# Fitting a nanobody to an RNA 2',3'-cyclic phosphodiesterase

The surface this nanobody covers is a patchwork of strands, loops and helices, with nonpolar side chains lying among charged ones. It belongs to an RNA 2',3'-cyclic phosphodiesterase from Chloroflexota. Every structure and binding outcome here is computed, and none has been measured.

Target sequence: MERIRSFIAIQLPPGVKAELAQLQGRLRPGTEAFVKWVEAEGIHLTLKFLGEVETGRIDGVVAAIAASVPGIGPFHLRLAGLGVFPSLARPRVVWVGVEGEVAKLLGLQRSLEVQLKPLGFPAEARAFTPHLTLGRVRERASAQEQRQLGEMVAATQFGTGSDFEVTSVSLMRSQLTPQGAIYSLISEIGL

Starting nanobody: EVQLVESGGGLVQPGGSLRLSCAASGYTFGINEMGWYRQAPGKGREFVAAISRGGSTYYADSVKGRFTISRDNSKNTVYLQMNSLRAEDTAVYYCAALVFGPGFGIYWGQGTQVTVSS

Modelled complex:
Amino acid sequence: MERIRSFIAIQLPPGVKAELAQLQGRLRPGTEAFVKWVEAEGIHLTLKFLGEVETGRIDGVVAAIAASVPGIGPFHLRLAGLGVFPSLARPRVVWVGVEGEVAKLLGLQRSLEVQLKPLGFPAEARAFTPHLTLGRVRERASAQEQRQLGEMVAATQFGTGSDFEVTSVSLMRSQLTPQGAIYSLISEIGL
Amino acid sequence: EVQLVESGGGLVQPGGSLRLSCAASGYTFGINEMGWYRQAPGKGREFVAAISRGGSTYYADSVKGRFTISRDNSKNTVYLQMNSLRAEDTAVYYCAALVFGPGFGIYWGQGTQVTVSS
Repeated sequence: MERIRSFIAIQLPPGVKAELAQLQGRLRPGTEAFVKWVEAEGIHLTLKFLGEVETGRIDGVVAAIAASVPGIGPFHLRLAGLGVFPSLARPRVVWVGVEGEVAKLLGLQRSLEVQLKPLGFPAEARAFTPHLTLGRVRERASAQEQRQLGEMVAATQFGTGSDFEVTSVSLMRSQLTPQGAIYSLISEIGL
Repeated sequence: EVQLVESGGGLVQPGGSLRLSCAASGYTFGINEMGWYRQAPGKGREFVAAISRGGSTYYADSVKGRFTISRDNSKNTVYLQMNSLRAEDTAVYYCAALVFGPGFGIYWGQGTQVTVSS
């Protein structure tokens, strides 16, 4: 049976994606050889990665997501903070954080974990840290290139971005191609 | 959220030593890494040294073997011992903290001047 690579995410409004694209533009000069910058249209807030899922199981996943949302309701977040993971000295990922009604975001994510665990999607060992990935350091980047990225990120001012309302949770497909990841919507569940 | 205060800068002759301190206050539980950057007049800010929550240390090639970063977790303080100072080490030295969780981002101190001159 066909399998699709799937994840659960909050999609961002076009204005927020445009703001993130402008930030990526400030970081891009001199880094393209060793950082793979995420296409702005593909930037999202991942709630849970599901991995390879048989297509016959997708309806059950959608039902579990729908069971996760009662009591949450729409909520507001804002972009807040530019940083890296795991360290400024040796960055692997460039991140933007979120602020606002984070307690509701964490509650939603916890509810998803509860509903998806019986379906064979256990929680990851690492605690959920909400973030927006802007770029990933390529596997063969040198220590000097990583240091250059860390210095550039540390020198880049980005405090607080636009507020946005979260009104839905999306089940997304990820397709890896030589040109990068292609994301498409499987289902959208309203809060 | 996180506040960083540097101290220990000053004027020193080539070959001399200085010890910089950076005290963190506020929400220090979220600090994942602290470090030092420096900025010479007319230049960009450059990495000097960092120490992670787990104790891993990192150094710029230009300071390796001369500078030592350390920390005192009981005081939320990071130190930079600078030995064998050279004229090219002259800069404003900034403490930085990478914070995870609430208040995610990179926080900066106000800087402390280090001048290496005969």

Numbering runs sequentially along each chain, without an antibody scheme. At the start, the binder's CDR3 lies across the target's strands, CDR1 and CDR2 meet the target's P86–R90 loop, and the framework rests against its R147–A154 stretch. Each variant is built from and compared with the parent, the best design so far. All substitutions are in the binder.

## 1. F104->Y + G105->P

What do an added hydroxyl and a stiffer backbone do in CDR3? The pair is predicted to weaken binding. In the parent, F104 lies on the target's G81–G83 and W95–G97, while G105 only grazes the surface. The variant cannot be placed reliably, so contacts do not reveal which substitution matters.

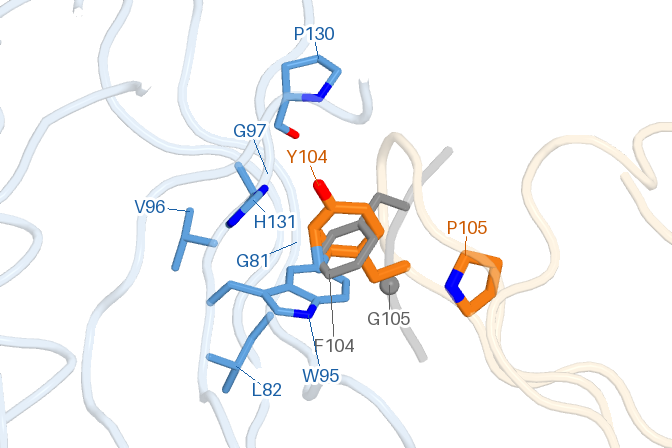
F104->Y + G105->P near the target's G81, L82 and W95, with old side chains gray, new ones orange and target residues blue. Dashes in these pictures mark polar contacts in a single prediction; the discussion ignores those that don't recur across predictions.

## 2. G105->R

Does a long, positive side chain suit position 105? The variant ranks about the same, and the parent stays. Where glycine made little contact, arginine forms a salt bridge with the target's E99 and a hydrogen bond to its A80 backbone. CDR3 also gains backbone hydrogen bonds but loses packing on the target's L82 and G83, which may cancel the benefit.

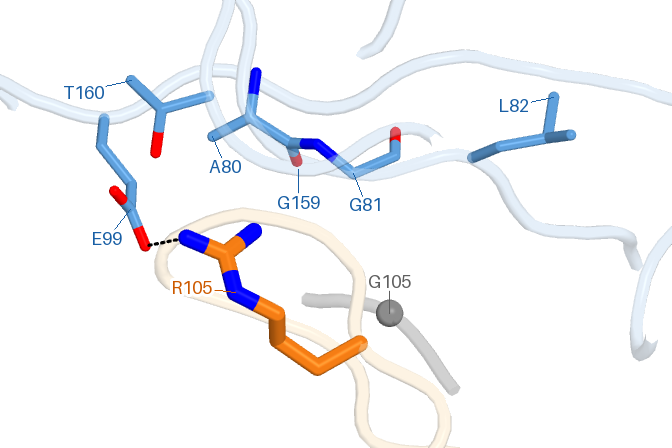
G105->R beside the target's A80 and E99.

## 3. E33->D

What happens when this CDR1 acid is shortened by one carbon? Binding is predicted to weaken. E33 packs against the target's S87 and L88 and hydrogen-bonds to the L88 backbone. With aspartate, no dependable pose emerges. The charge is unchanged, so reach probably matters.

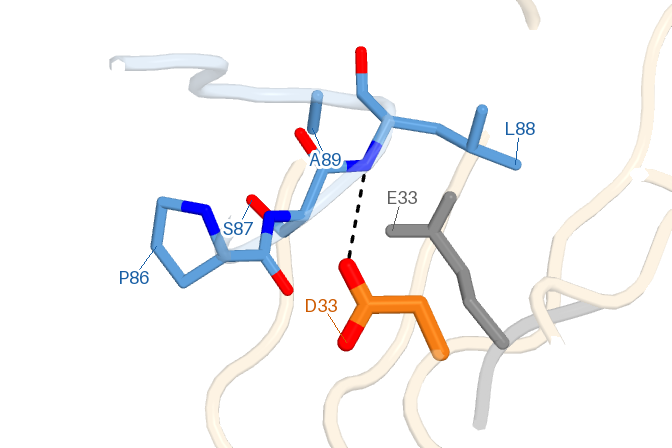
E33->D at the target's P86–A89 loop.

## 4. A50->V + F104->L

How does a larger CDR2 residue combine with a smaller one in CDR3? This variant ranks worse. A50 merely brushes the target's A89, whereas F104 covers a broad stretch of strand. Valine might crowd the loop, or leucine might cover the strands poorly, but the pose is too uncertain to tell.

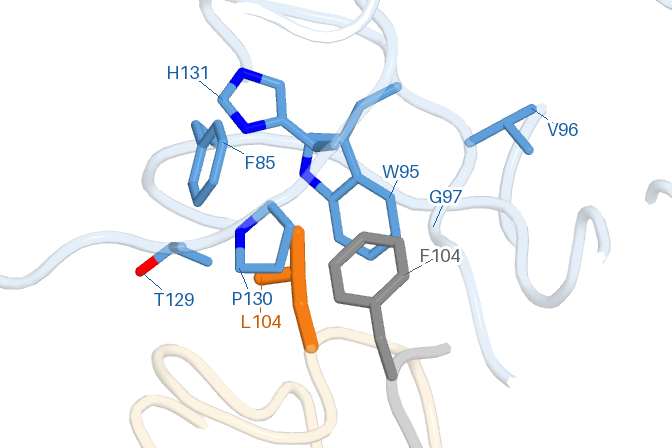
F104->L by the target's W95, V96 and G97.

## 5. F104->P + G105->R

What if proline precedes the arginine? The combination is predicted to strengthen binding greatly and becomes the parent. P104 gives up most of phenylalanine's strand contacts and nestles against the target's W95, T129 and P130, while R105 pairs with its E99. The binder's F100 now also reaches W95, and the backbone of its G101 hydrogen-bonds to T129.

Arginine alone made no difference in variant 2, so proline is decisive, at least alongside R105. Its ring may hold CDR3 in a shape that fits this surface.

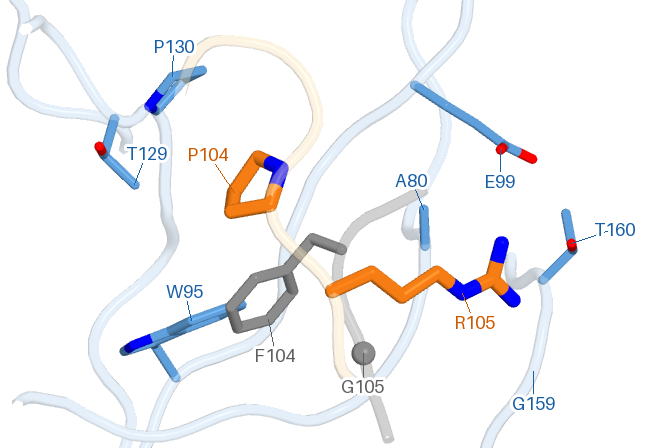
F104->P + G105->R with the target's W95, E99, T129 and P130.

## 6. G101->N + P104->H

How does CDR3 respond to polar side chains at these positions? The variant ranks far worse. The parent uses G101 to bond with the target's T129 and P104 to pack beside it, and the variant has no trustworthy placement. Both glycine and proline have unusual backbone preferences, so either loss could reshape the loop.

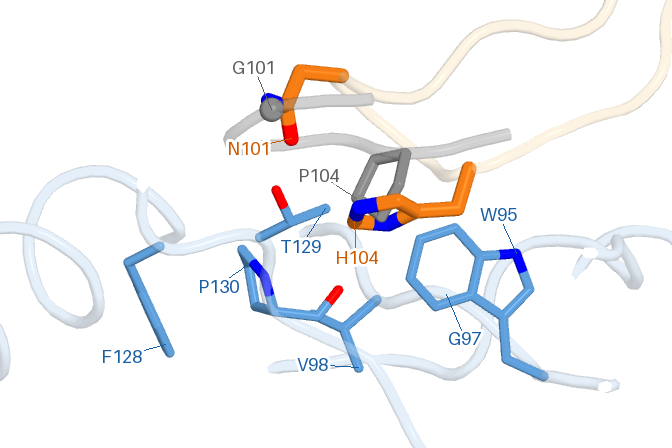
G101->N + P104->H near the target's W95, T129 and P130.

## 7. E33->D + F100->L

What follows from trimming side chains in both CDR1 and CDR3? Predicted binding weakens sharply. The parent's E33 hydrogen-bonds to the target's S87 and L88, and F100 packs on its F85, P86 and W95. The variant's position is unresolved. Since E33->D already hurt alone, leucine's share is unknown.

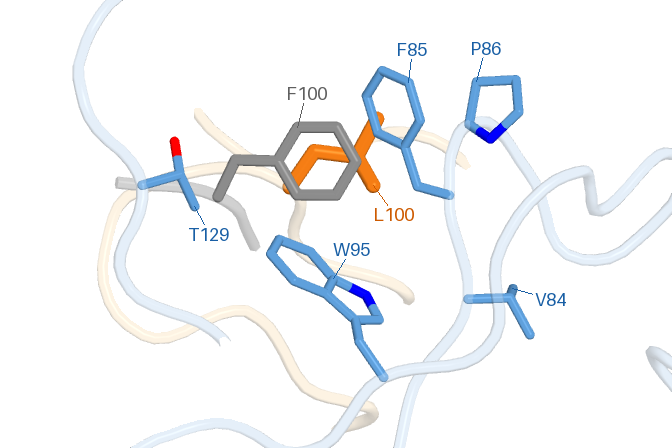
F100->L beside the target's F85, P86 and W95.

## 8. L98->F + G101->S

What does extra bulk do at these CDR3 sites? It is predicted to impair binding severely. F98 trades leucine's contact with the target's S87 for packing on G83, V84 and L88. S101 lacks glycine's bond to the target's T129, and framework Y37 loses its hold on L88 and A154. Local packing may come at the expense of the wider fit.

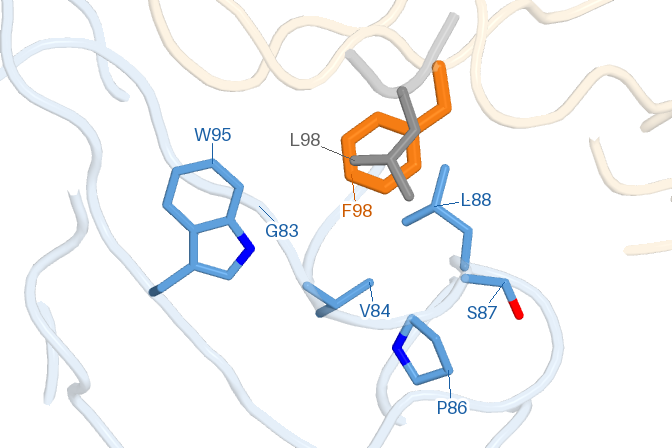
L98->F among the target's G83, V84, S87 and L88.

## 9. R105->Y

How does an aromatic ring compare with arginine here? Tyrosine ranks far worse. It packs on the target's A80 and G81 and hydrogen-bonds to E99, but cannot form a salt bridge. The binder's Y37 again loses packing. Charge may contribute, although arginine brought no net gain in variant 2, so its value seems to depend on the surrounding loop.

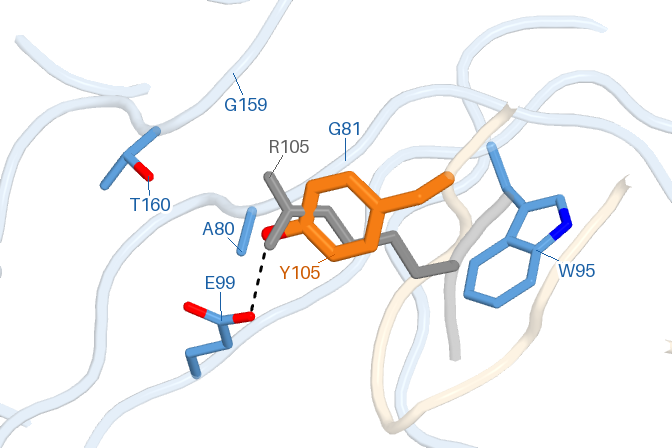
R105->Y near the target's A80, G81 and E99.

## 10. E33->S + F100->M

What about a small hydroxyl in CDR1 and a flexible chain in CDR3? Together they are predicted to weaken binding greatly. The model finds no convincing pose. Serine may fall short of the target's L88 backbone, and methionine lacks the flat ring that met its F85 and W95, but the effects cannot be separated.

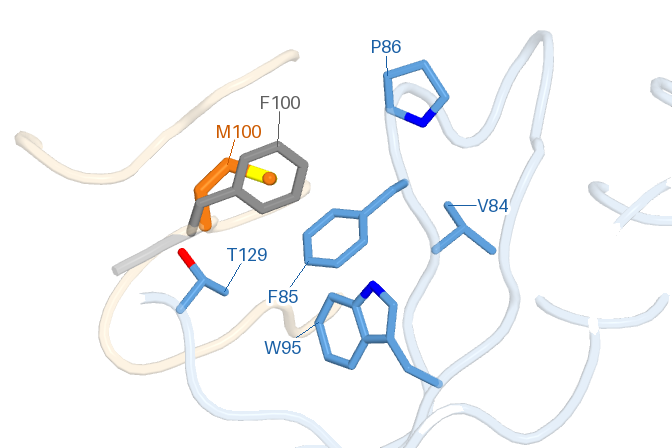
F100->M near the target's F85 and W95, with the variant overlaid on the parent's pose.

## 11. G103->H

What does a ring do in place of this CDR3 glycine? Histidine is predicted to improve binding, and it is carried forward. G103 scarcely reached the target's V98, whereas H103 packs on its helical V102, plausibly filling unused space. The binder's R45, L98 and R105 also gain packing on the target's A155, V84 and G81, respectively.

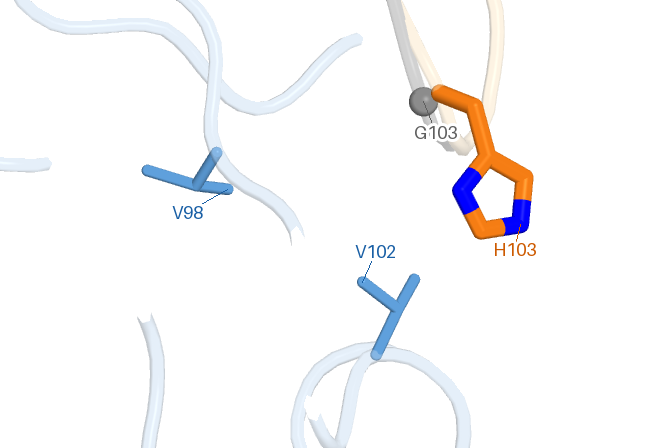
G103->H beside the target's V98 and V102.

## 12. P102->G + R105->K

How do a looser backbone and a different positive residue fare? They rank far worse. P102 packed on the target's L106, while glycine only skims its V98 and E99. Lysine keeps arginine's contact with the target's G81, but the binder's G101 bond and R45 packing disappear. Lost rigidity is a plausible cause, though lysine may contribute.

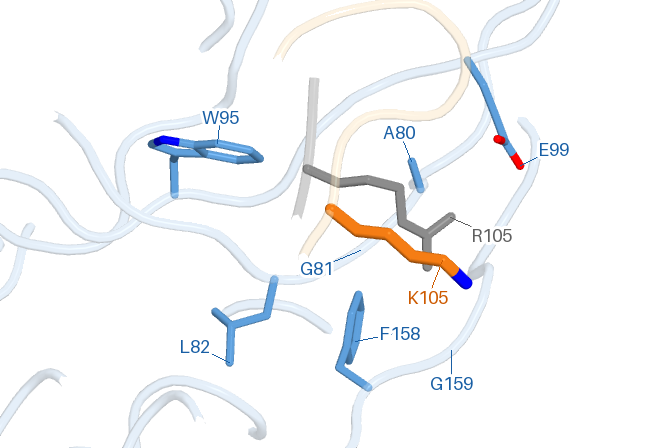
R105->K near the target's G81 and E99.

## 13. F100->L + G101->K

What happens with leucine and lysine side by side in CDR3? A large loss of binding is predicted. The substitutions remove the ring lying on the target's F85 and W95 and the glycine bonded to its T129. Without a credible pose, neither can be singled out.

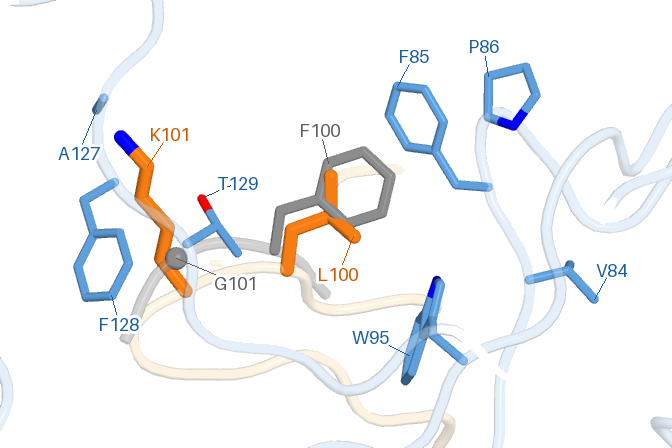
F100->L + G101->K near the target's F85, W95 and T129.

## 14. N32->K + Y58->D

What comes of adding a positive charge to CDR1 and a negative one to CDR2? The pair is predicted to strengthen binding and becomes the parent. Y58 packed on the target's A89 and R90, whereas D58 forms salt bridges with its R90 and R147. Position 32 makes no lasting contact before or after. Charge pairing is the likelier explanation, though neither substitution is tested alone.

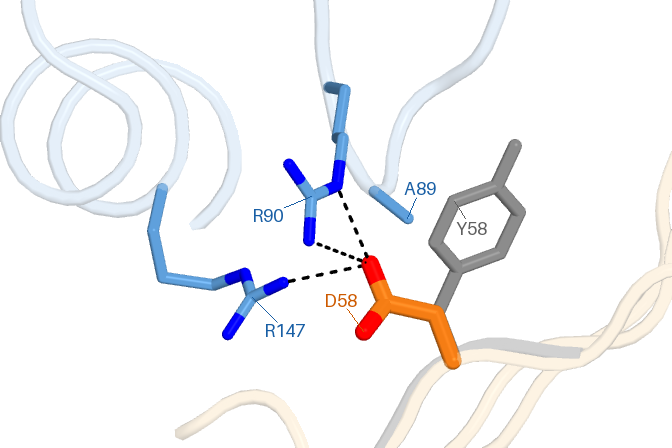
Y58->D with the target's A89, R90 and R147.

## 15. D58->Y + G101->S

How does tyrosine at 58 combine with serine at 101? The variant ranks far worse, so the parent stays. Y58 returns to packing on the target's A89 and R90, without the salt bridges, and S101 loses the bond to its T129. The binder shifts, and its Y37 and R45 leave the target's A154. The drop exceeds the gain in variant 14, suggesting that serine adds a cost.

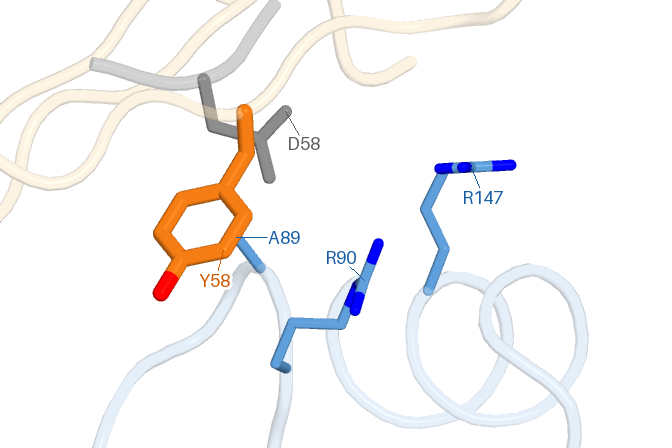
D58->Y beside the target's A89, R90 and R147.

## What this target wants from a binder

The best design is variant 14, carrying N32->K + Y58->D + G103->H + F104->P + G105->R. It ranks far better than the start, and its interface is modelled with confidence.

Final nanobody: EVQLVESGGGLVQPGGSLRLSCAASGYTFGIKEMGWYRQAPGKGREFVAAISRGGSTDYADSVKGRFTISRDNSKNTVYLQMNSLRAEDTAVYYCAALVFGPHPRIYWGQGTQVTVSS

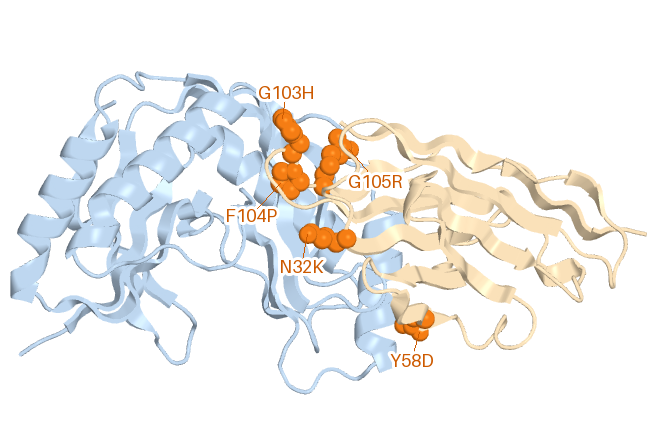
The final complex, with the target pale blue, the binder pale orange and side chains that differ from the start as orange spheres.

The predictions favor a CDR3 that complements the target's shape. F100 lays an aromatic ring on the target's F85 and W95, and G101 bonds to its T129. P102 and H103 cover the target's L106 and V102, while compact P104 fits against its W95, T129 and P130. Arginine is favored at 105, although in the final model it packs on the target's G81 rather than pairing with E99.

Elsewhere, the models favor E33, long enough to reach the target's L88 backbone, and an acid at 58 facing its R90 and R147. The binder's Y37, R45, F47, L98, I106 and W108 supply packing across the target's L82–A89 and R147–A155 stretches.

The clearest substitutions to avoid are E33->D and R105->Y, each predicted to impair binding alone. Every variant that replaces F100, G101 or P102 also ranks far worse, though always with a second substitution present. New contacts alone are a poor guide, since several variants gain them and rank no better.